# Reading a nanobody interface, mutation by mutation

The starting design is a nanobody (VHH) that rests mainly on its CDR3 loop against the target, a DNA primase/polymerase bifunctional N-terminal domain-containing protein from Pseudonocardiaceae.

Target sequence: MSVDHDLGTKRPTSTPVDYRRTFGWPVHWRNGTLNFVIGAGIGAVAVPRARAEQVLENLARQGCRGPALSVPTKHGSVVIFLVEADILGSDAEFLPRDVRVLTAGTSIPMPGTHGPADLARWIVPPDPQQRWLPSLTAVLAAIRSAGRYR

Starting design: QVQLVETGGGLVQAGGSLRLSCAASGSLFGIFIMGWFRQAPGKEREFVATIRWIDGSTYYADSVKGRFTISRDNGKNMVYLQMHSLKPEDTAIYYCAAIGAVDEDTFKPYIYWGQGTQVTVSS

Predicted starting complex, target first:
Amino acid sequence: MSVDHDLGTKRPTSTPVDYRRTFGWPVHWRNGTLNFVIGAGIGAVAVPRARAEQVLENLARQGCRGPALSVPTKHGSVVIFLVEADILGSDAEFLPRDVRVLTAGTSIPMPGTHGPADLARWIVPPDPQQRWLPSLTAVLAAIRSAGRYR
Amino acid sequence: QVQLVETGGGLVQAGGSLRLSCAASGSLFGIFIMGWFRQAPGKEREFVATIRWIDGSTYYADSVKGRFTISRDNGKNMVYLQMHSLKPEDTAIYYCAAIGAVDEDTFKPYIYWGQGTQVTVSS
């Protein structure tokens, strides 16, 4: 086993950003993949790629840009927006049918240290200098506005 | 369905070399990553090496970097793990894996596993 000579400790599999230390995000390594469990004040909204471009533009225009990652599904890519969770009652019933607010406890793949071997990719990476997330309400509003432009 | 069959395991002396092969049969539609994982007795399965199916990009666990090489044969749906400088701590059942898209409802990746091949590295 090769290590840096007396200068440091051997690190395990690393990521470009240490999500737990930098953001307090509940990530877990499992079978060589990094997973993020939704909950503890952090929510997520899954939007098909076809809608996600306009949603990203709306969020950027409103100054509500936050982390968004892409994952592949059998029917195409889905973009997952990370949000500060708030109460979501009957308002979820007015979303497009292909948009989902993810349930607490849902595990999603996260970009790790594997680059092109990761399933998930950041579209808007998290900012180590700014830990705040847009509110669920703001992201849902941007989604509803995206539907109106069509 | 994809089926994965590993071959090439065996007993080898420390410092030795071994090459594992994984034959994939069935449809690889929707498979994005192929790779090798291993499980030592009493331990959890751990990542060893992966290769992205589309472009051949490779990635390795820190514990095997510089000693193991993953490769593929596009024409034969074969994935290989060339292992050099083997150590007793490399002793494990080695599993070939194929990792596909996530399920739209649960966001869990579809993972297909082979039956495994034993690698034993003696002192």

All structures and binding effects described here, however plausible, are computed and not measured. Numbering runs sequentially along each chain and follows no antibody scheme.

In CDR3, binder Val102 forms a backbone hydrogen bond with target Pro72, binder Glu104 hydrogen-bonds to target Thr73 and His75, and binder Phe107 lies against target Ala46, Ile80, Leu102 and Ile108. CDR1, CDR2 and the framework add contacts with target Asn31, Pro72, His114, Ala117 and Leu119. Each trial mutates the binder and is compared with the parent sequence, the best design so far.

Trial 1. Are tyrosine in place of Ala101 and glutamate in place of Ile111, both in CDR3, predicted to improve on the parent sequence? Result: yes, an improvement, and both are carried forward. Tyrosine keeps alanine's contacts with target Pro72 and Thr73 and also reaches Lys74. Glutamate grazes target Asn31, where isoleucine had no steady partner. The added reach may help, but the pose shifts and neither mutation can take sole credit.

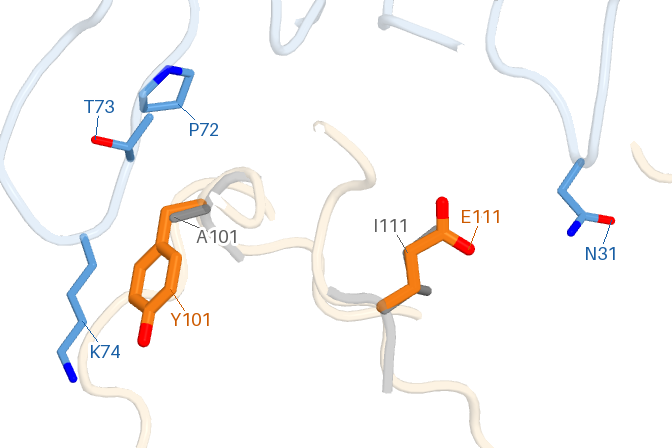
Tyrosine in place of Ala101 and glutamate in place of Ile111 near target Asn31, Pro72, Thr73 and Lys74, with old side chains gray, new ones orange and target residues blue. These views use one predicted model apiece and draw its polar contacts as dashes; the text counts only contacts that most of the models share.

Trial 2. With phenylalanine in place of Tyr101 and lysine in place of Phe107, is the binder expected to bind worse? Result: yes, far worse. The variant cannot be placed reliably on the target. Position 101 loses only a hydroxyl, whereas 107 puts a charge where a ring met a largely hydrophobic patch. Lysine is the likelier culprit, though it is not tested alone.

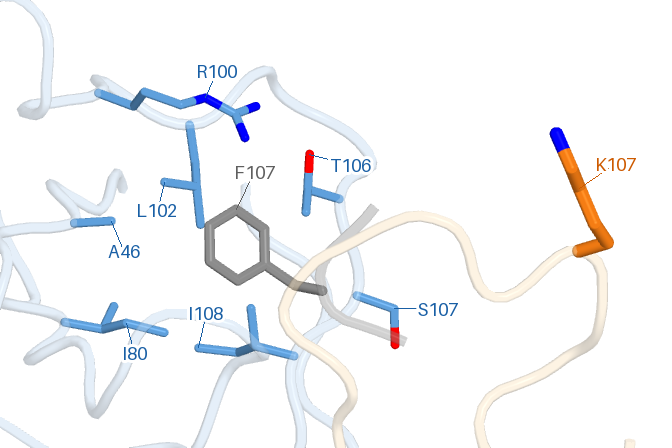
Lysine in place of Phe107, laid onto the parent's pose, near target Ala46, Ile80, Leu102 and Ile108.

Trial 3. How does leucine in place of Phe107 affect predicted binding? Result: it probably underperforms the parent sequence. Leucine still meets target Leu102 and Ile108 but gives up Ala46, Ile80, Arg100 and Thr106, and binder Glu104 loses part of its hold on target His75. Hydrophobicity alone seems insufficient without the breadth of a ring.

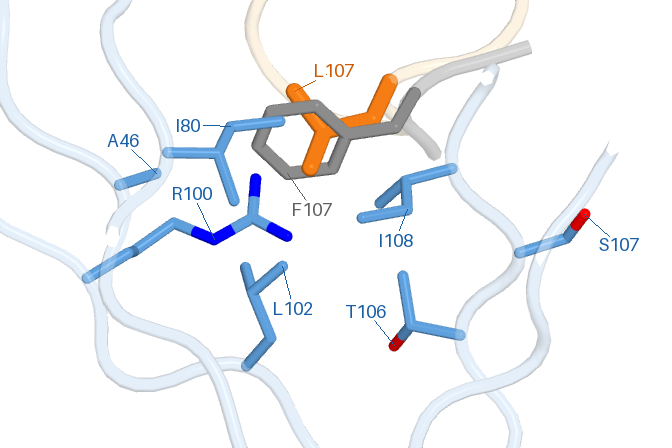
Leucine in place of Phe107 among target Ala46, Ile80, Arg100, Leu102, Thr106 and Ile108.

Trial 4. Does the binder gain or lose affinity with alanine in place of Ile33 in CDR1 and serine in place of Lys108 in CDR3? Result: it loses predicted affinity. Alanine does not reach target Leu119 as isoleucine did. Serine only brushes target Arg30 and Ser107, where lysine had no steady contact. The lost hydrophobic contact is a plausible cause, but the effects cannot be separated.

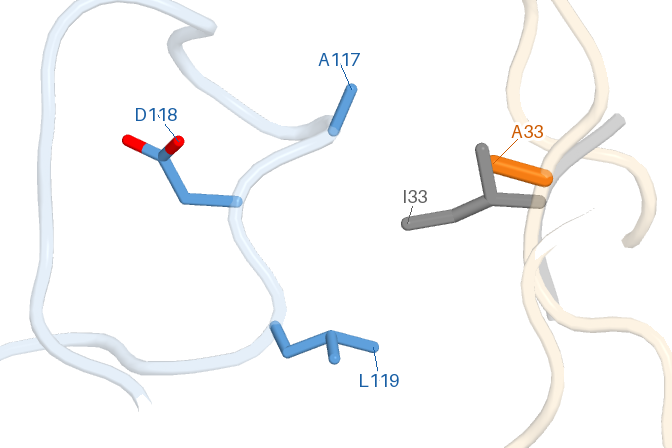
Alanine in place of Ile33 beside target Ala117, Asp118 and Leu119.

Trial 5. Should threonine in place of Tyr101, with phenylalanine in place of Thr106 in CDR3, make binding worse? Result: yes, it is modelled as worse than the parent sequence. The shorter residue at 101 loses target Lys74, and the pose shifts. The new ring skims target Thr106 and Ser107 just as its predecessor did, so its bulk appears to add little.

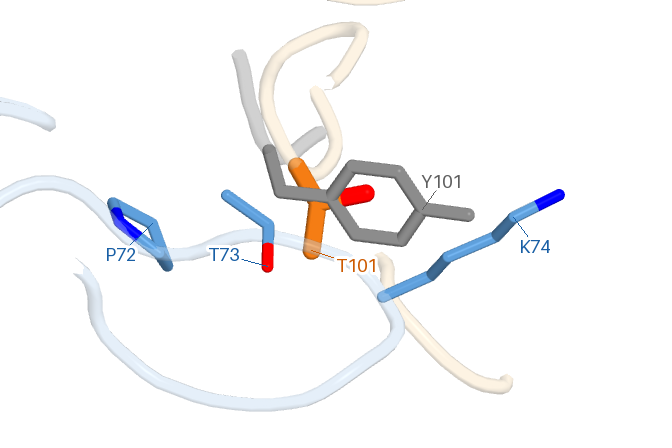
Threonine in place of Tyr101 near target Pro72, Thr73 and Lys74, with the old binder laid onto the new pose.

Trial 6. Is lysine in place of Tyr101 predicted to bind more strongly? Result: no, it appears to bind more weakly. Lysine keeps target Pro72 and Thr73 but, despite its length, loses Lys74, perhaps because like charges repel. Binder Phe47 and Tyr59 also lose contacts with target His114 and Ala117, respectively.

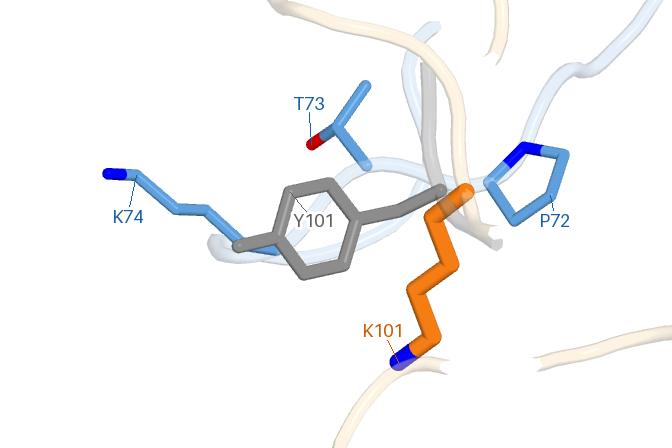
Lysine in place of Tyr101 beside target Pro72, Thr73 and Lys74.

Trial 7. Is glutamine in place of Tyr101 a predicted improvement? Result: no, roughly equal, so tyrosine stays. Glutamine preserves the contacts with target Pro72, Thr73 and Lys74. An uncharged polar side chain can apparently stand in for the aromatic ring on this loop.

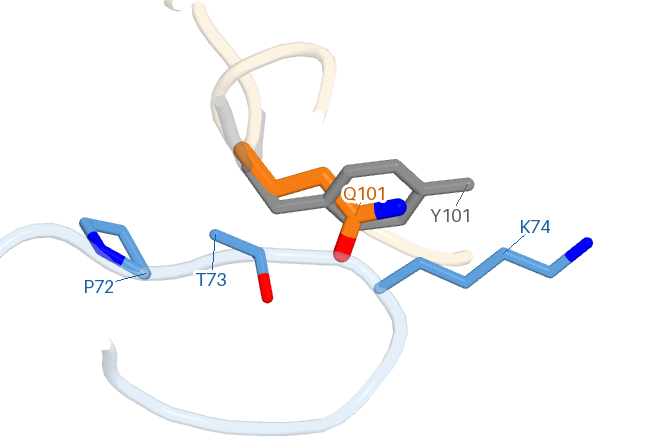
Glutamine in place of Tyr101 beside target Pro72, Thr73 and Lys74.

Trial 8. Are asparagine in place of Tyr101 and glutamate in place of Asp105, also in CDR3, expected to worsen binding? Result: no, it stays about equal, and neither is kept. Asparagine loses target Lys74, and position 105 trades a backbone hydrogen bond to target Arg100 for a faint contact. These losses do not explain the tie, which suggests that reaching Lys74 is not essential.

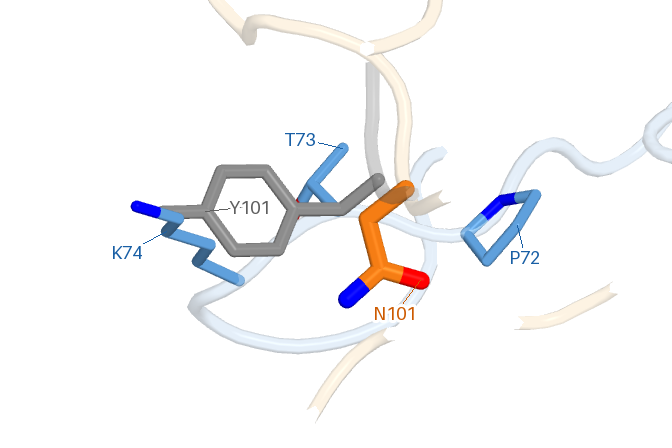
Asparagine in place of Tyr101 beside target Pro72, Thr73 and Lys74.

Trial 9. How do histidine in place of Ser57 in CDR2 and methionine in place of Val102 in CDR3 affect predicted binding? Result: the variant probably underperforms by a wide margin. No dependable pose emerges. Serine had no steady contact, while valine sat against target Val71, Pro72 and Leu119. The longer methionine may crowd that spot and disturb the backbone bond to Pro72, though histidine cannot be ruled out.

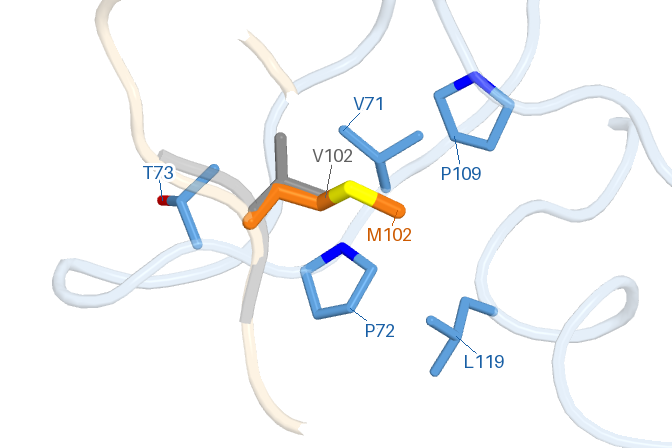
Methionine in place of Val102 near target Val71, Pro72, Thr73, Pro109 and Leu119.

Trial 10. Does arginine in place of Tyr101 gain or lose affinity? Result: it loses affinity in the prediction. Like lysine, arginine keeps target Pro72 and Thr73 and drops Lys74. The agreement between these two single mutations suggests that positive charge is unwelcome here.

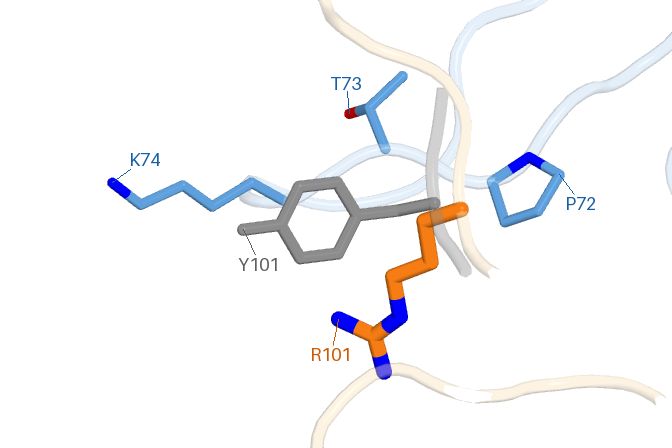
Arginine in place of Tyr101 beside target Pro72, Thr73 and Lys74.

Trial 11. Should alanine in place of Glu104 in CDR3 make binding worse? Result: no, it is predicted to be about the same, and glutamate stays. The hydrogen bonds to target Thr73 and His75 vanish, while contact with Thr73 and the backbone bond to target Arg100 survive. The lost bonds may be worth little overall, since water can satisfy exposed polar groups too.

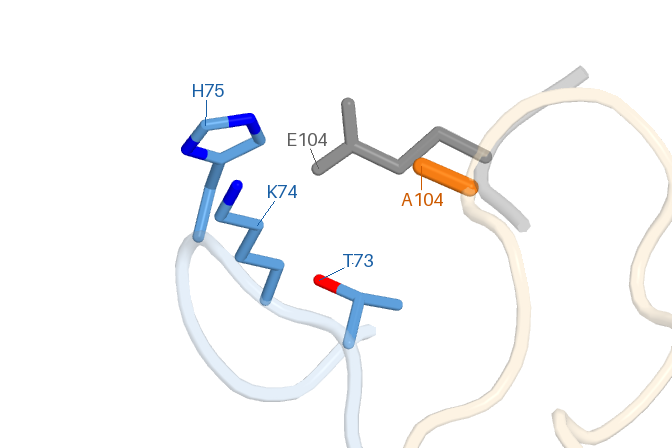
Alanine in place of Glu104 beside target Thr73, Lys74 and His75.

Trial 12. With serine in place of Tyr101 and lysine in place of Glu111, is predicted binding stronger? Result: no, it appears weaker. Serine loses target Lys74, and lysine makes only glancing contact with target Asn31 and Thr33. The pose shifts, and binder Phe107 leaves target Ala46 while gaining Val71. Either the smaller side chain or the reversed charge could be responsible.

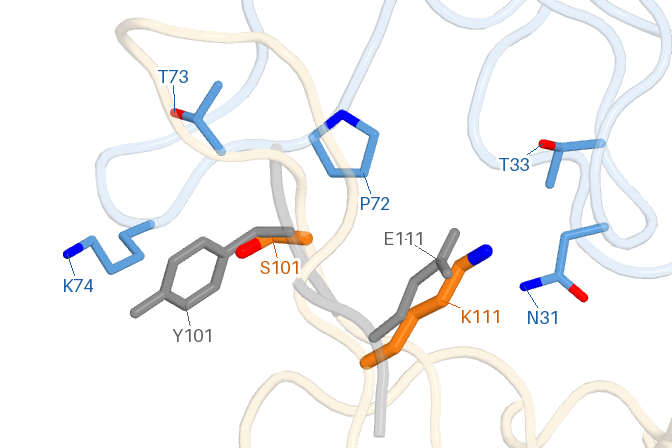
Serine in place of Tyr101 and lysine in place of Glu111 near target Asn31, Thr33, Pro72, Thr73 and Lys74.

Trial 13. Are tyrosine in place of Phe32 in CDR1 and alanine in place of Pro109 in CDR3 predicted to improve the design? Result: yes, an improvement, and both join the parent sequence. Tyrosine meets target Pro72 and Leu119 as phenylalanine did, while alanine retains only a trace of proline's contact with Leu119. The contacts do not explain the gain. The added hydroxyl or a freer CDR3 backbone might contribute.

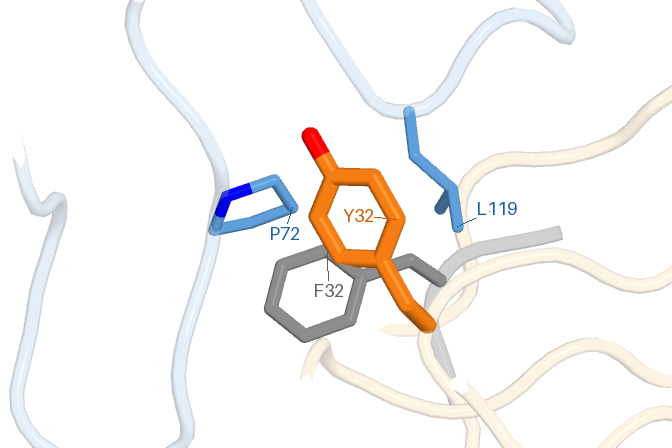
Tyrosine in place of Phe32 beside target Pro72 and Leu119.

Trial 14. Is threonine in place of Tyr101, on its own, expected to bind worse? Result: yes, worse. Position 101 again loses target Lys74, and neighboring binder Val102 loses its nonpolar contact with target Pro72 while gaining Pro109. Since the asparagine variant tolerated losing Lys74, threonine's branched shape may also matter.

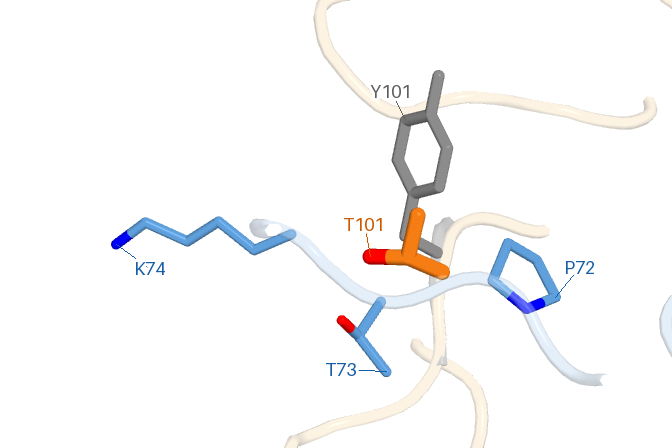
Threonine in place of Tyr101 beside target Pro72, Thr73 and Lys74.

Trial 15. How does leucine in place of both Tyr32 and Tyr101 affect predicted binding? Result: it probably underperforms the parent sequence. Both leucines keep the tyrosines' target partners, but framework Phe47 of the binder loses target His114 and Ala117. Ring shape or polarity may count at one or both positions, since touching the same residues is not enough.

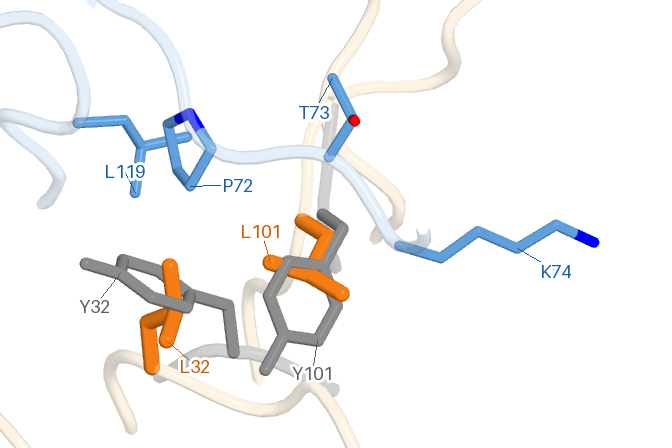
Leucine in place of Tyr32 and Tyr101 near target Pro72, Thr73, Lys74 and Leu119.

Trial 16. Does proline in place of Phe107 gain or lose affinity? Result: it loses a great deal of predicted affinity. The binder no longer settles into a credible position. Proline removes the ring that covered target Ala46, Ile80, Leu102, Thr106 and Ile108, and its constrained backbone may also distort CDR3.

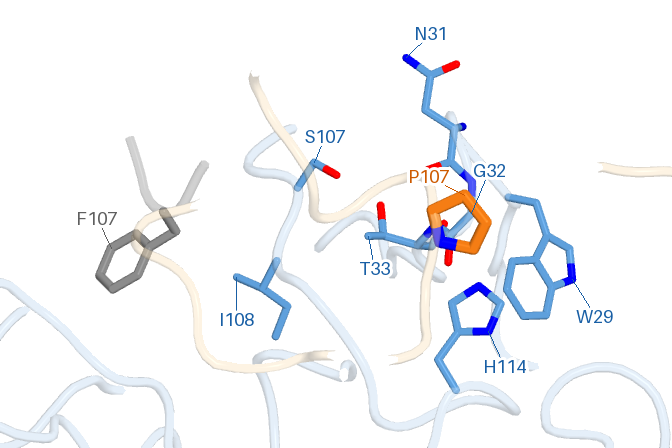
Proline in place of Phe107, laid onto the parent's pose, with target Trp29, Asn31, Gly32, Thr33, Ser107, Ile108 and His114.

Trial 17. Should valine in place of Thr50 in CDR2 make binding worse? Result: no, it is computed to be about the same, and threonine stays. Swapping a hydroxyl for a methyl firms up a slight contact with target Ala117, but the added hydrophobic surface seems too small to matter.

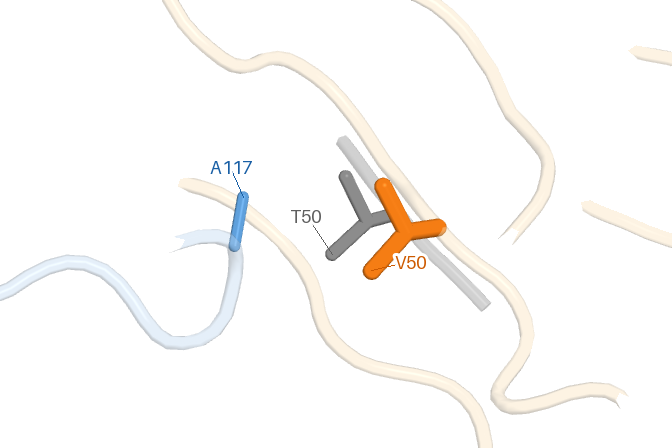
Valine in place of Thr50 beside target Ala117.

Trial 18. Is glutamate in place of Lys108 in CDR3 predicted to bind more strongly? Result: yes, it appears to, and the mutation is kept. Lysine had no steady partner, whereas glutamate lightly touches target Arg30 and Ser107. Binder Trp113 gains target Gly32, and binder Phe107 loses target Ile80. A negative charge plausibly suits the neighborhood of Arg30, although no salt bridge to it appears.

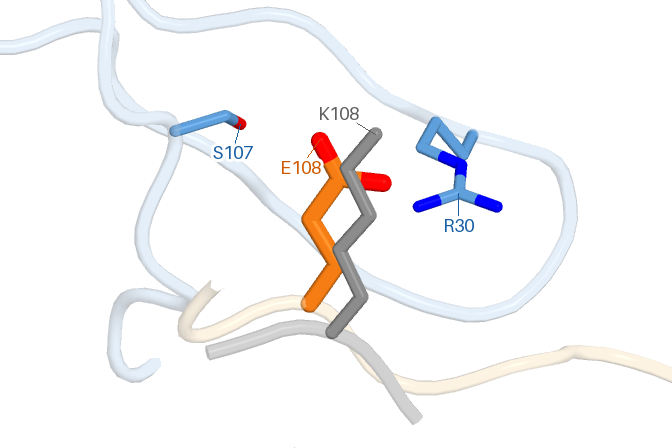
Glutamate in place of Lys108 beside target Arg30 and Ser107.

The best design overall comes from trial 18 and carries Tyr32, Tyr101, Glu108, Ala109 and Glu111. It is predicted to be far better than the start, with moderate confidence in the modelled interface.

Final design: QVQLVETGGGLVQAGGSLRLSCAASGSLFGIYIMGWFRQAPGKEREFVATIRWIDGSTYYADSVKGRFTISRDNGKNMVYLQMHSLKPEDTAIYYCAAIGYVDEDTFEAYEYWGQGTQVTVSS

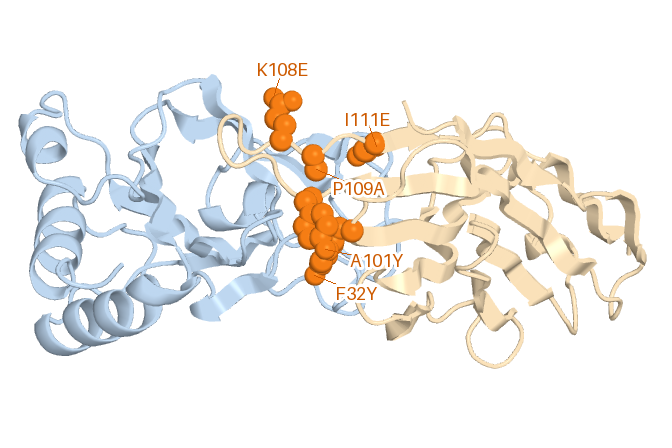
The whole final complex, with the target pale blue, the binder pale orange and the side chains that differ from the start as orange spheres.

For this target, the predictions favor an interface carried by CDR3. They favor phenylalanine at binder position 107, against target Ala46, Leu102 and Ile108, and keeping the compact Val102 with its backbone bond to target Pro72. At binder position 101 they favor tyrosine or glutamine along the target's Pro72 to Lys74 stretch, with asparagine apparently tolerated. The side chain of binder Glu104 seems dispensable.

Near target Arg30, the predictions favor negative charge: binder Glu108 helps on its own, and in the final model binder Glu111 touches Arg30 and hydrogen-bonds to target Gly32 and Thr33. Binder Tyr32 and Ala109 are favored as a pair. The predictions argue against lysine, arginine or threonine at binder position 101, against replacing the ring at 107 and, less certainly, against lengthening Val102 or shortening Ile33.